The target is a transcription termination factor from Zymobacter.

Target sequence: MKIKMMLGSIVLATTSLMTISAQAAVATTPEQAVQGYFSTLERGDENGFFELMKMPEAMNKLPAQQQTEAKHQVFAGMQGAVKQEGGLKSLEVSKAQAGQDSAHMIVHYKAVTNSGQTHEEDVPVVKVGTYWKVGQ

Starting binder: RERIVELARRLAETEDPDERDELADELEEELDEVDDFDPDDPDYPEALILVLYVMAMRYWRRR

In silico complex, binder last:
């Protein structure tokens, strides 16, 4: 039954996503940014996904409708890439390591997809105000 | 302006992930520095979509 696998994956994540009803996805730790990057993709939270990314400044030069269309196209493409491998089977997010300075950290993750492929990367995260975002 | 179109074309055509990352970073910088950014010219929003896509996808790599 797929229900037990979903409960095992989502419940064990211990993520900031527990408060998803009225609040944008935010990360108060660098690890939460990387965890949220993947969990927003899985649950279809497009706005949350991009709140967890450091966005190009030029996006602000587009009218809001064009920003929404751009985000929608990219999110759909990213979802498609993950779905092509059957979705995530497991995700392990390691403790953040120091980056160039106190506002930059590196978070390692290892993901296994249901097709059996492994993705493993050191992800830069940056502090923007009081929150952490994926990017440099 | 012609620089942005050239970078976007090269970015769309490359299959080398290191070159893709470099072109996307360069394209983002050019887009941020454009004085006469015109959102009604489709070259600008299309280039931004490419940049955003690379930024979203670069951490979904097998290494």
């Amino acid at each position: 039954m797929k229900i037990k696998m979903m409960l095992g994956s989502i419940v064990l994540a211990t993520t900031s996503l527990m408060t998803i009803s009225a609040q944008a996805a935010v990360a108060t730790t660098p690890e939460q940014a990387v965890q949220g990057y993947f969990s927003t993709l899985e649950r279809g939270d497009e706005n949350g996904f991009f709140e967890l990314m450091k966005m190009p400044e030029a996006m602000n030069k587009l009218p809001a409708q064009q920003q929404t269309e751009a985000k929608h196209q990219v999110f759909a493409g990213m979802q498609g890439a993950v779905k092509q491998e059957g979705g995530l089977k497991s995700l392990e997010v390691s403790k953040a390591q120091a980056g160039q300075d106190s506002a930059h950290m590196i978070v390692h993750y290892k993901a296994v997809t249901n097709s059996g492929q492994t993705h493993e990367e050191d992800v830069p995260v940056v502090k923007v105000g009081t929150y952490w975002k994926v990017g440099q | 302006r012609e620089r942005i179109v050239e970078l976007a074309r090269r970015l769309a055509e490359t299959e080398d992930p290191d070159e893709r990352d470099e072109l996307a970073d360069e394209l983002e910088e050019e887009l941020d520095e454009v004085d006469d950014f015109d959102p009604d010219d489709p070259d600008y929003p299309e280039a931004l979509i490419l940049v955003l896509y690379v930024m979203a996808m670069r951490y979904w790599r097998r290494r």

All structures and outcomes here come from computer predictions of the binding interface, not from measurements.

## Mutant 1

What do R1S, L48V and M55R do to the starting binder?

Prediction: The mutant outperforms it in silico and becomes the incumbent. In helix 3, the smaller V48 still meets target A58, M59 and L62, while R55 adds a hydrogen bond to the backbone of target K54. Position 1 has no lasting contact either way, and binder R63 loses its salt bridge to target E121. No single change can take the credit.

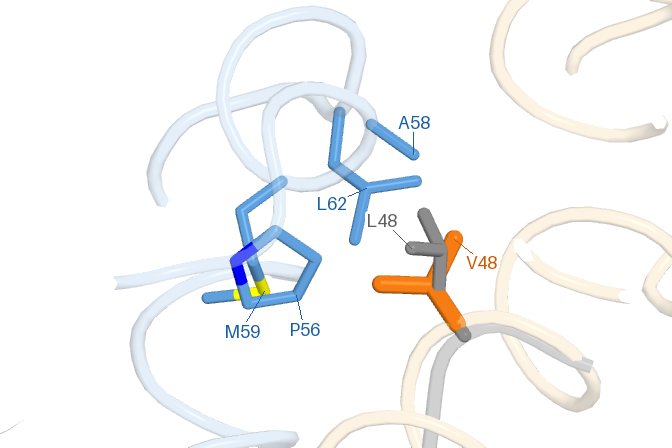
L48V beside target P56, A58, M59 and L62, with the old side chain gray, the new one orange and the target's residues blue. These views use one predicted model apiece and draw its polar contacts as dashes; the text goes by what most predictions agree on, which may be fewer bonds.

## Mutant 2

How does M57R, in helix 3, fare?

Prediction: It is predicted to be harmless, and the incumbent stays. Both side chains rest against target M78 and A81, so arginine's hydrocarbon stem probably stands in for methionine.

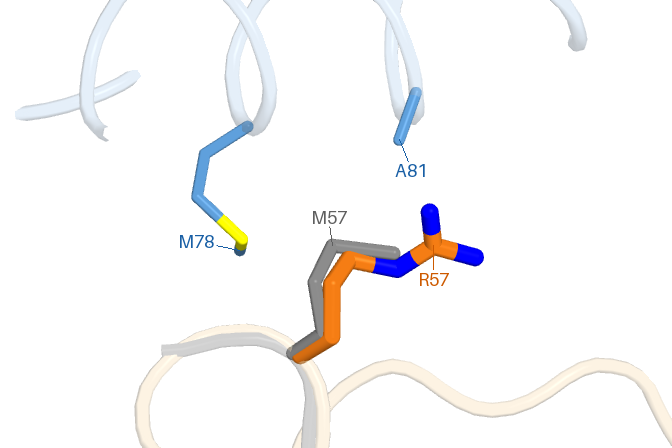
M57R beside target M78 and A81.

## Mutant 3

What about R61Q, in the binder's tail?

Prediction: The change is computed to be neutral and is not kept. Q61 gives up contact with target E121 and a backbone hydrogen bond to target H119. Binder W60 gains a backbone bond to that histidine, which may compensate.

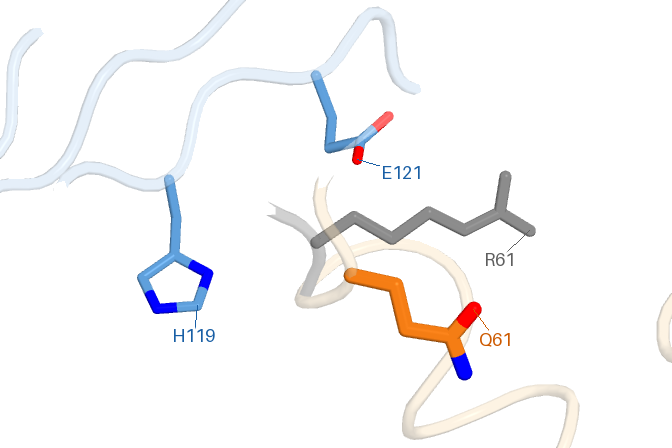
R61Q beside target H119 and E121.

## Mutant 4

What happens with E28W, D32W and R61K?

Prediction: The trio underperforms badly in silico. The helix 2 tryptophans touch target P56 and E57, but position 32 loses its backbone hydrogen bond to target K61, and position 61 releases target H119 and E121. Binder V48 and V51 also lose contacts, suggesting that the bulky rings disturb the fit nearby.

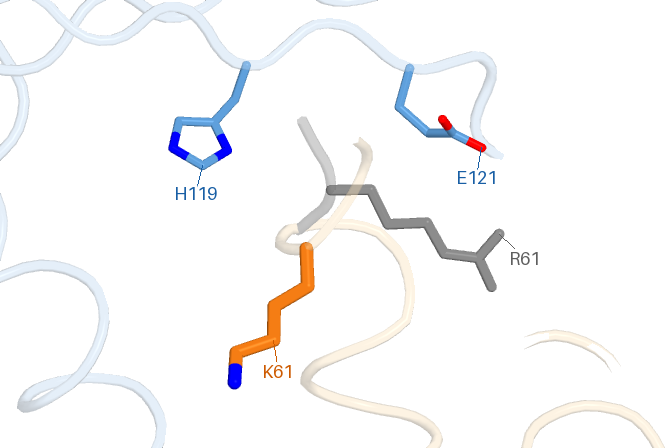
R61K beside target H119 and E121.

## Mutant 5

How do D32M, P42I and Y59I work together?

Prediction: They are computed to be strongly unfavorable. The binder shifts, M32 finds no stable partner, and binder positions 31, 32 and 37 lose their links to target K61. I42 only grazes target A58. I59 keeps the backbone hydrogen bond to target Y109, so the trouble may lie mainly around helix 2.

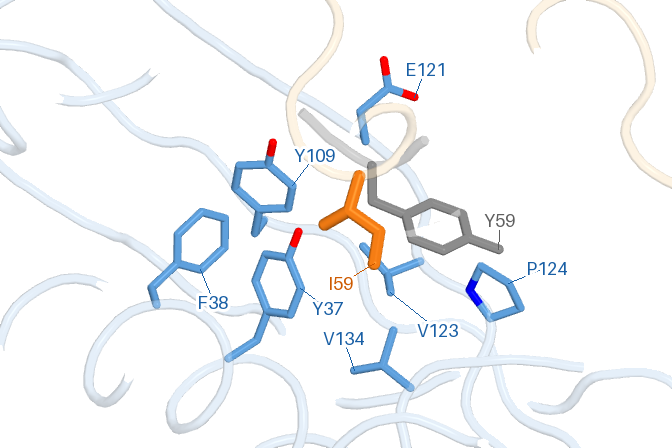
Y59I among target Y37, Y109, V123, P124 and V134.

## Mutant 6

What comes of E28V, L31F and V48W?

Prediction: The set is predicted to be very harmful. V28 loses target P56, while F31 loses target A58 and the backbone hydrogen bond to target K61. W48 trades target M59 for P56. Its large ring may push helix 2 away, though the changes are not tested separately.

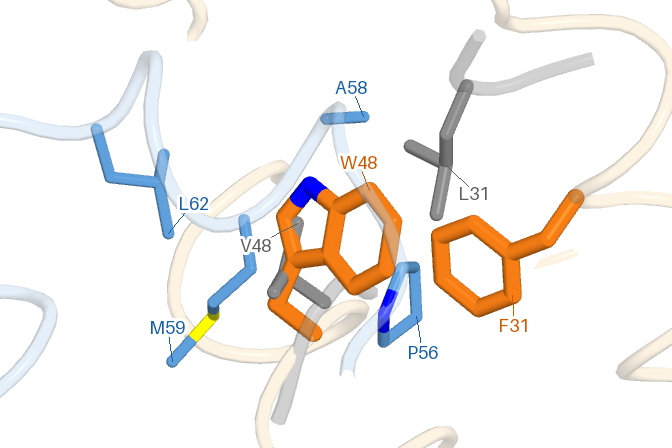
V48W and L31F beside target P56, A58, M59 and L62.

## Mutant 7

Where do P45T, L50I and R63L lead?

Prediction: This mutant underperforms in silico. In helix 3, P45 lies against target L62 and Q66, whereas T45 hydrogen-bonds to the glutamine and leaves the leucine. Positions 50 and 63 lose only glancing contacts. The new polar bond may not repay the lost nonpolar packing.

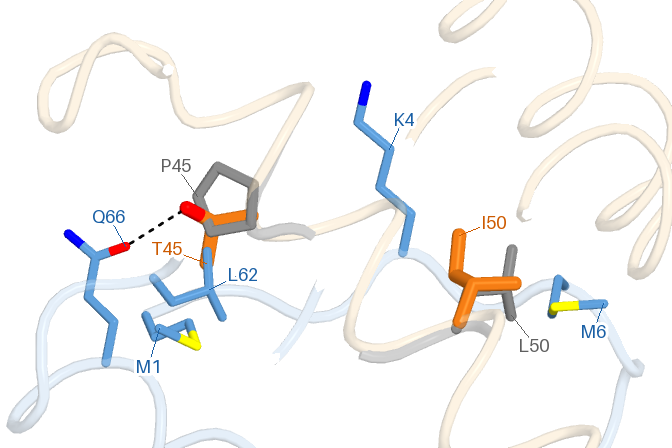
P45T and L50I with target M6, L62 and Q66.

## Mutant 8

What does Y44H do in helix 3?

Prediction: It is computed to be highly unfavorable, and the binder can no longer be placed reliably. Y44 has no lasting target contact, so the interface does not explain this. The tyrosine might support the binder's own fold.

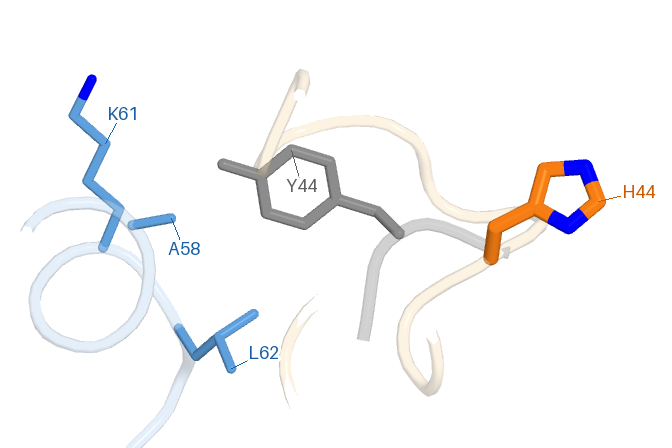
Y44H with target A58, K61 and L62.

## Mutant 9

How does D32I fare on its own?

Prediction: It is predicted to be helpful and joins the incumbent. The helix 2 aspartate sits near target E57, another negative charge. Isoleucine removes that likely repulsion, nestles against target E57 and A58, and keeps the backbone hydrogen bond to target K61. Binder E28 gains a bond to the backbone of target A58, although binder R55 lets go of target K54 and P56.

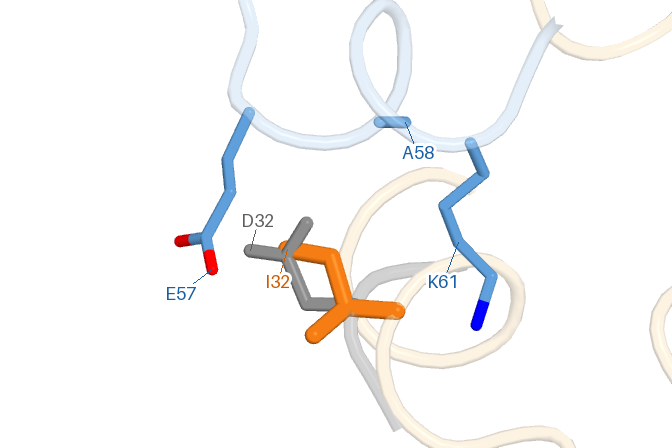
D32I beside target E57, A58 and K61.

## Mutant 10

What follows from Y53G, M57R and Y59P?

Prediction: The combination is computed to be favorable, and all three changes carry forward. P59 trades target P124 for Y37 while keeping target V123, V134 and the backbone hydrogen bond to Y109. G53 nearly loses target V74, and R57 keeps target M78 but not A81. Meanwhile, binder R58 gains a salt bridge to target E121 and a bond to the backbone of target D122, so the benefit may be indirect.

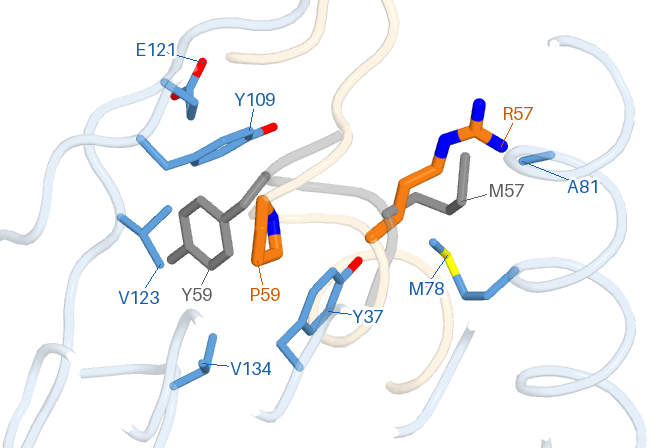
Y59P and M57R among target Y37, M78, Y109, V123 and V134.

## Mutant 11

What is the effect of L31I, V48F and P59V?

Prediction: Together they underperform in silico. F48 additionally reaches target P56 and A70, and V59 adds target F38. However, I31 loses the backbone hydrogen bond to target K61, and binder L52 and W60 lose target M59 and M78, respectively. The new packing seems to cost more useful contacts.

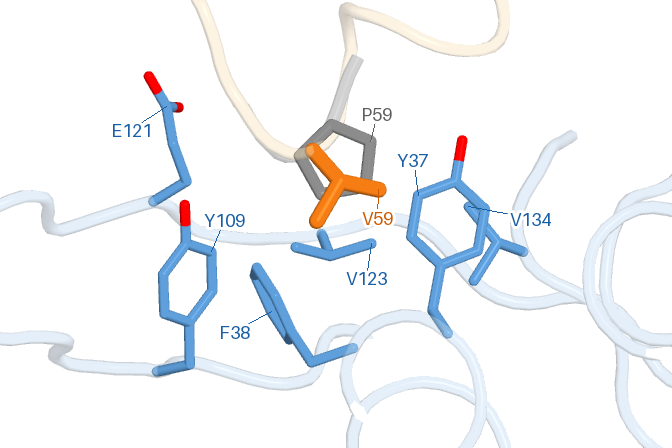
P59V among target Y37, F38, Y109, V123 and V134.

## Mutant 12

Does R63K, at the binder's last residue, matter?

Prediction: It is predicted to be harmless, leaving the incumbent in place. The salt bridge to target E121 disappears, perhaps at little cost because binder R58 pairs with the same glutamate.

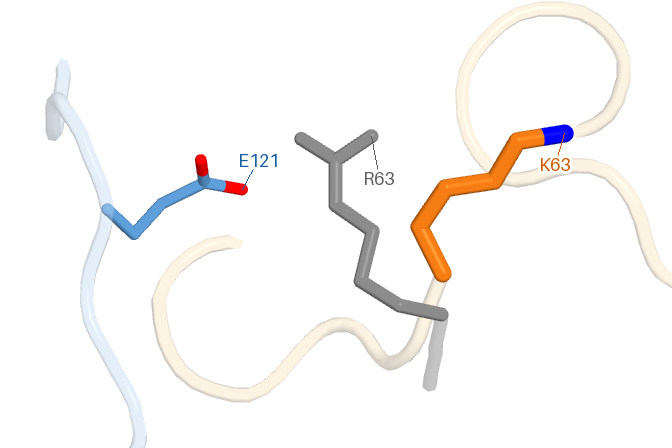
R63K beside target E121.

## Mutant 13

How does the interface respond to V48K?

Prediction: The change is computed to be unfavorable. Lysine keeps target A58 and L62 but loses M59, and binder L31 and I32 lose their backbone hydrogen bonds to target K61. A long, charged side chain probably suits this nonpolar patch poorly.

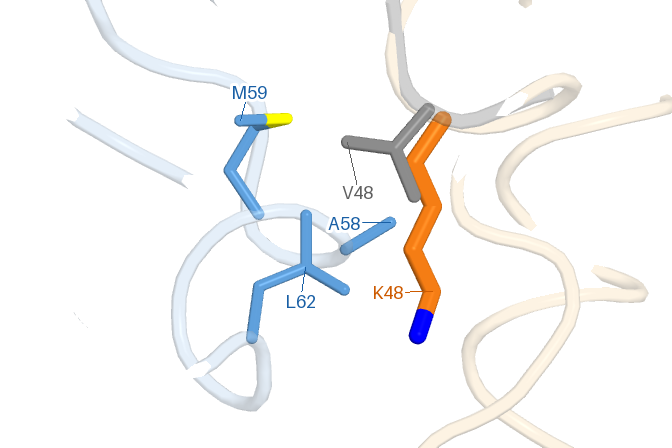
V48K beside target A58, M59 and L62.

## Mutant 14

What does I32V do?

Prediction: It performs about as well in silico, and the incumbent keeps I32. Valine touches target E57, adds A58 and preserves the backbone hydrogen bond to target K61. Either branched, uncharged side chain appears to serve.

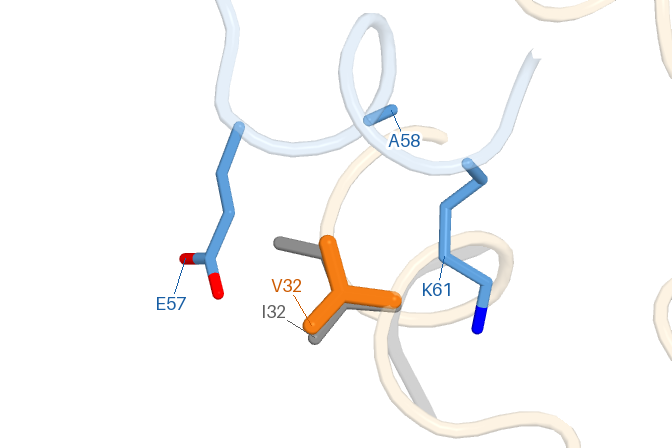
I32V beside target E57, A58 and K61.

## Mutant 15

How do L31G, L52E and G53Q fare?

Prediction: They are predicted to be severely harmful, with no dependable binding arrangement. In the incumbent, L52 of helix 3 sits among target F50, M55, M59 and V74, where burying a charge would probably be costly. G31 also removes a side chain that meets target A58, and Q53 adds bulk near target V74, so the blame may be shared.

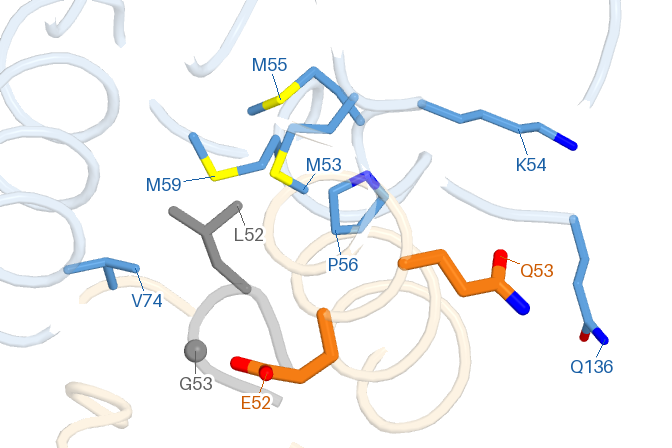
L52E and G53Q, laid onto the incumbent's pose, beside target M55, P56, M59 and V74.

## Mutant 16

What about R57W?

Prediction: It underperforms in silico. Tryptophan keeps target M78 and adds target I10, G77 and A81, but binder W60 loses its own contact with that methionine. The two rings may compete for space.

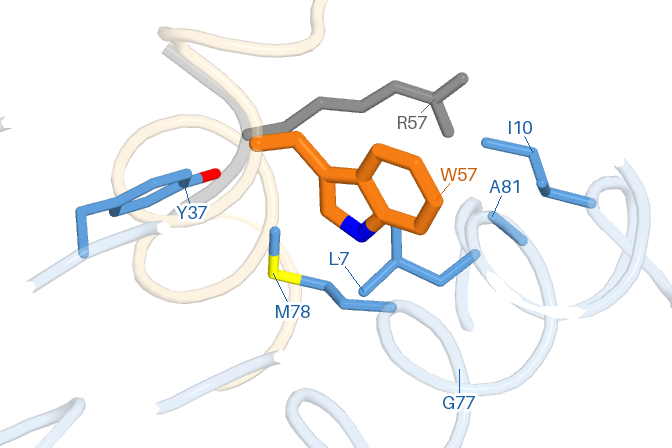
R57W beside target I10, G77, M78 and A81.

## Mutant 17

What happens with F37Q, L52D and W60Q?

Prediction: The mutant underperforms by a wide margin in silico, and its placement becomes uncertain. In the incumbent, F37 covers target K61 and L62, L52 fills the patch around target F50, and W60 lies among target F38, M78 and V82. Making all three polar probably strips away much of the hydrophobic interface.

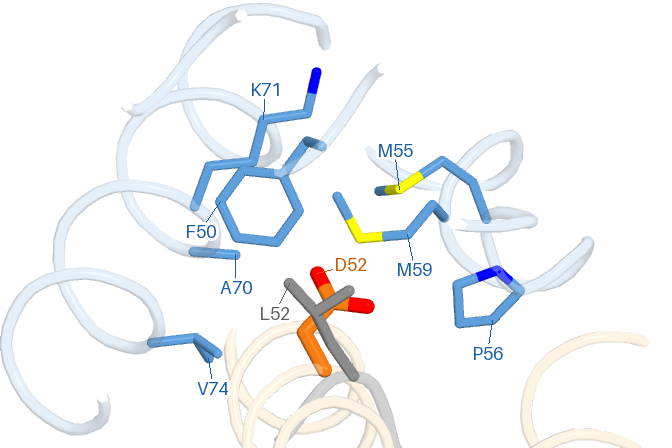
L52D, laid onto the incumbent's pose, among target F50, M55, M59, A70 and V74.

## Mutant 18

How does W60M, in the tail, compare?

Prediction: It is computed to be neutral and is not adopted. Methionine retains target F38, V82 and H119 and gains Y37, while losing M78, L88 and T113. A flexible hydrophobic side chain apparently substitutes for the ring.

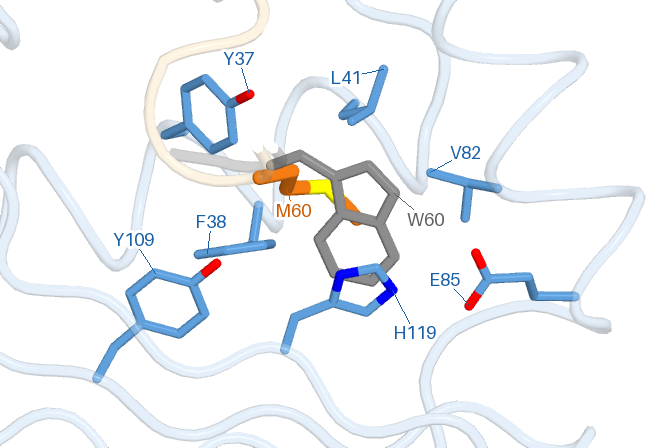
W60M among target Y37, F38, V82 and H119.

## What this target wants

The best design carries R1S, D32I, L48V, Y53G, M55R, M57R and Y59P, and it far outperforms the starting binder in silico.

Final binder: SERIVELARRLAETEDPDERDELADELEEELIEVDDFDPDDPDYPEAVILVLGVRARRPWRRR

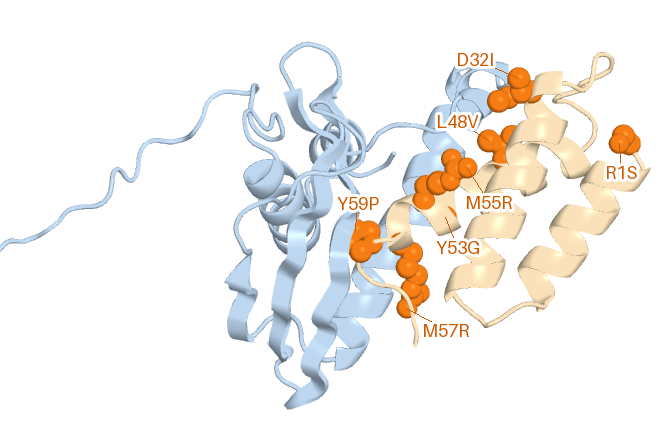
The final complex, with the target pale blue, the binder pale orange and the side chains that differ from the start as orange spheres.

The predictions favor a nonpolar face on binder helix 3, with a compact V48 against target A58, M59 and L62, and L52 among target F50, M55 and V74. In helix 2, they favor L31 and isoleucine or valine at 32, which preserve backbone hydrogen bonds to target K61 without setting an aspartate beside target E57.

Toward the tail, binder P59 fits against target Y37, V123 and V134, while its backbone bonds to target Y109. Position 60 suits a sizable hydrophobic residue, tryptophan or methionine, against target F38 and V82. Binder R58 supplies a positive partner for target E121.

The predictions disfavor lysine at binder position 48, tryptophan at 57 and histidine in place of Y44. With less certainty, because these changes come in groups, they also argue against acids at 52 and aromatic rings at 28, 31, 32 or 48. Extra bulk tends to fare poorly when it costs neighboring residues their contacts.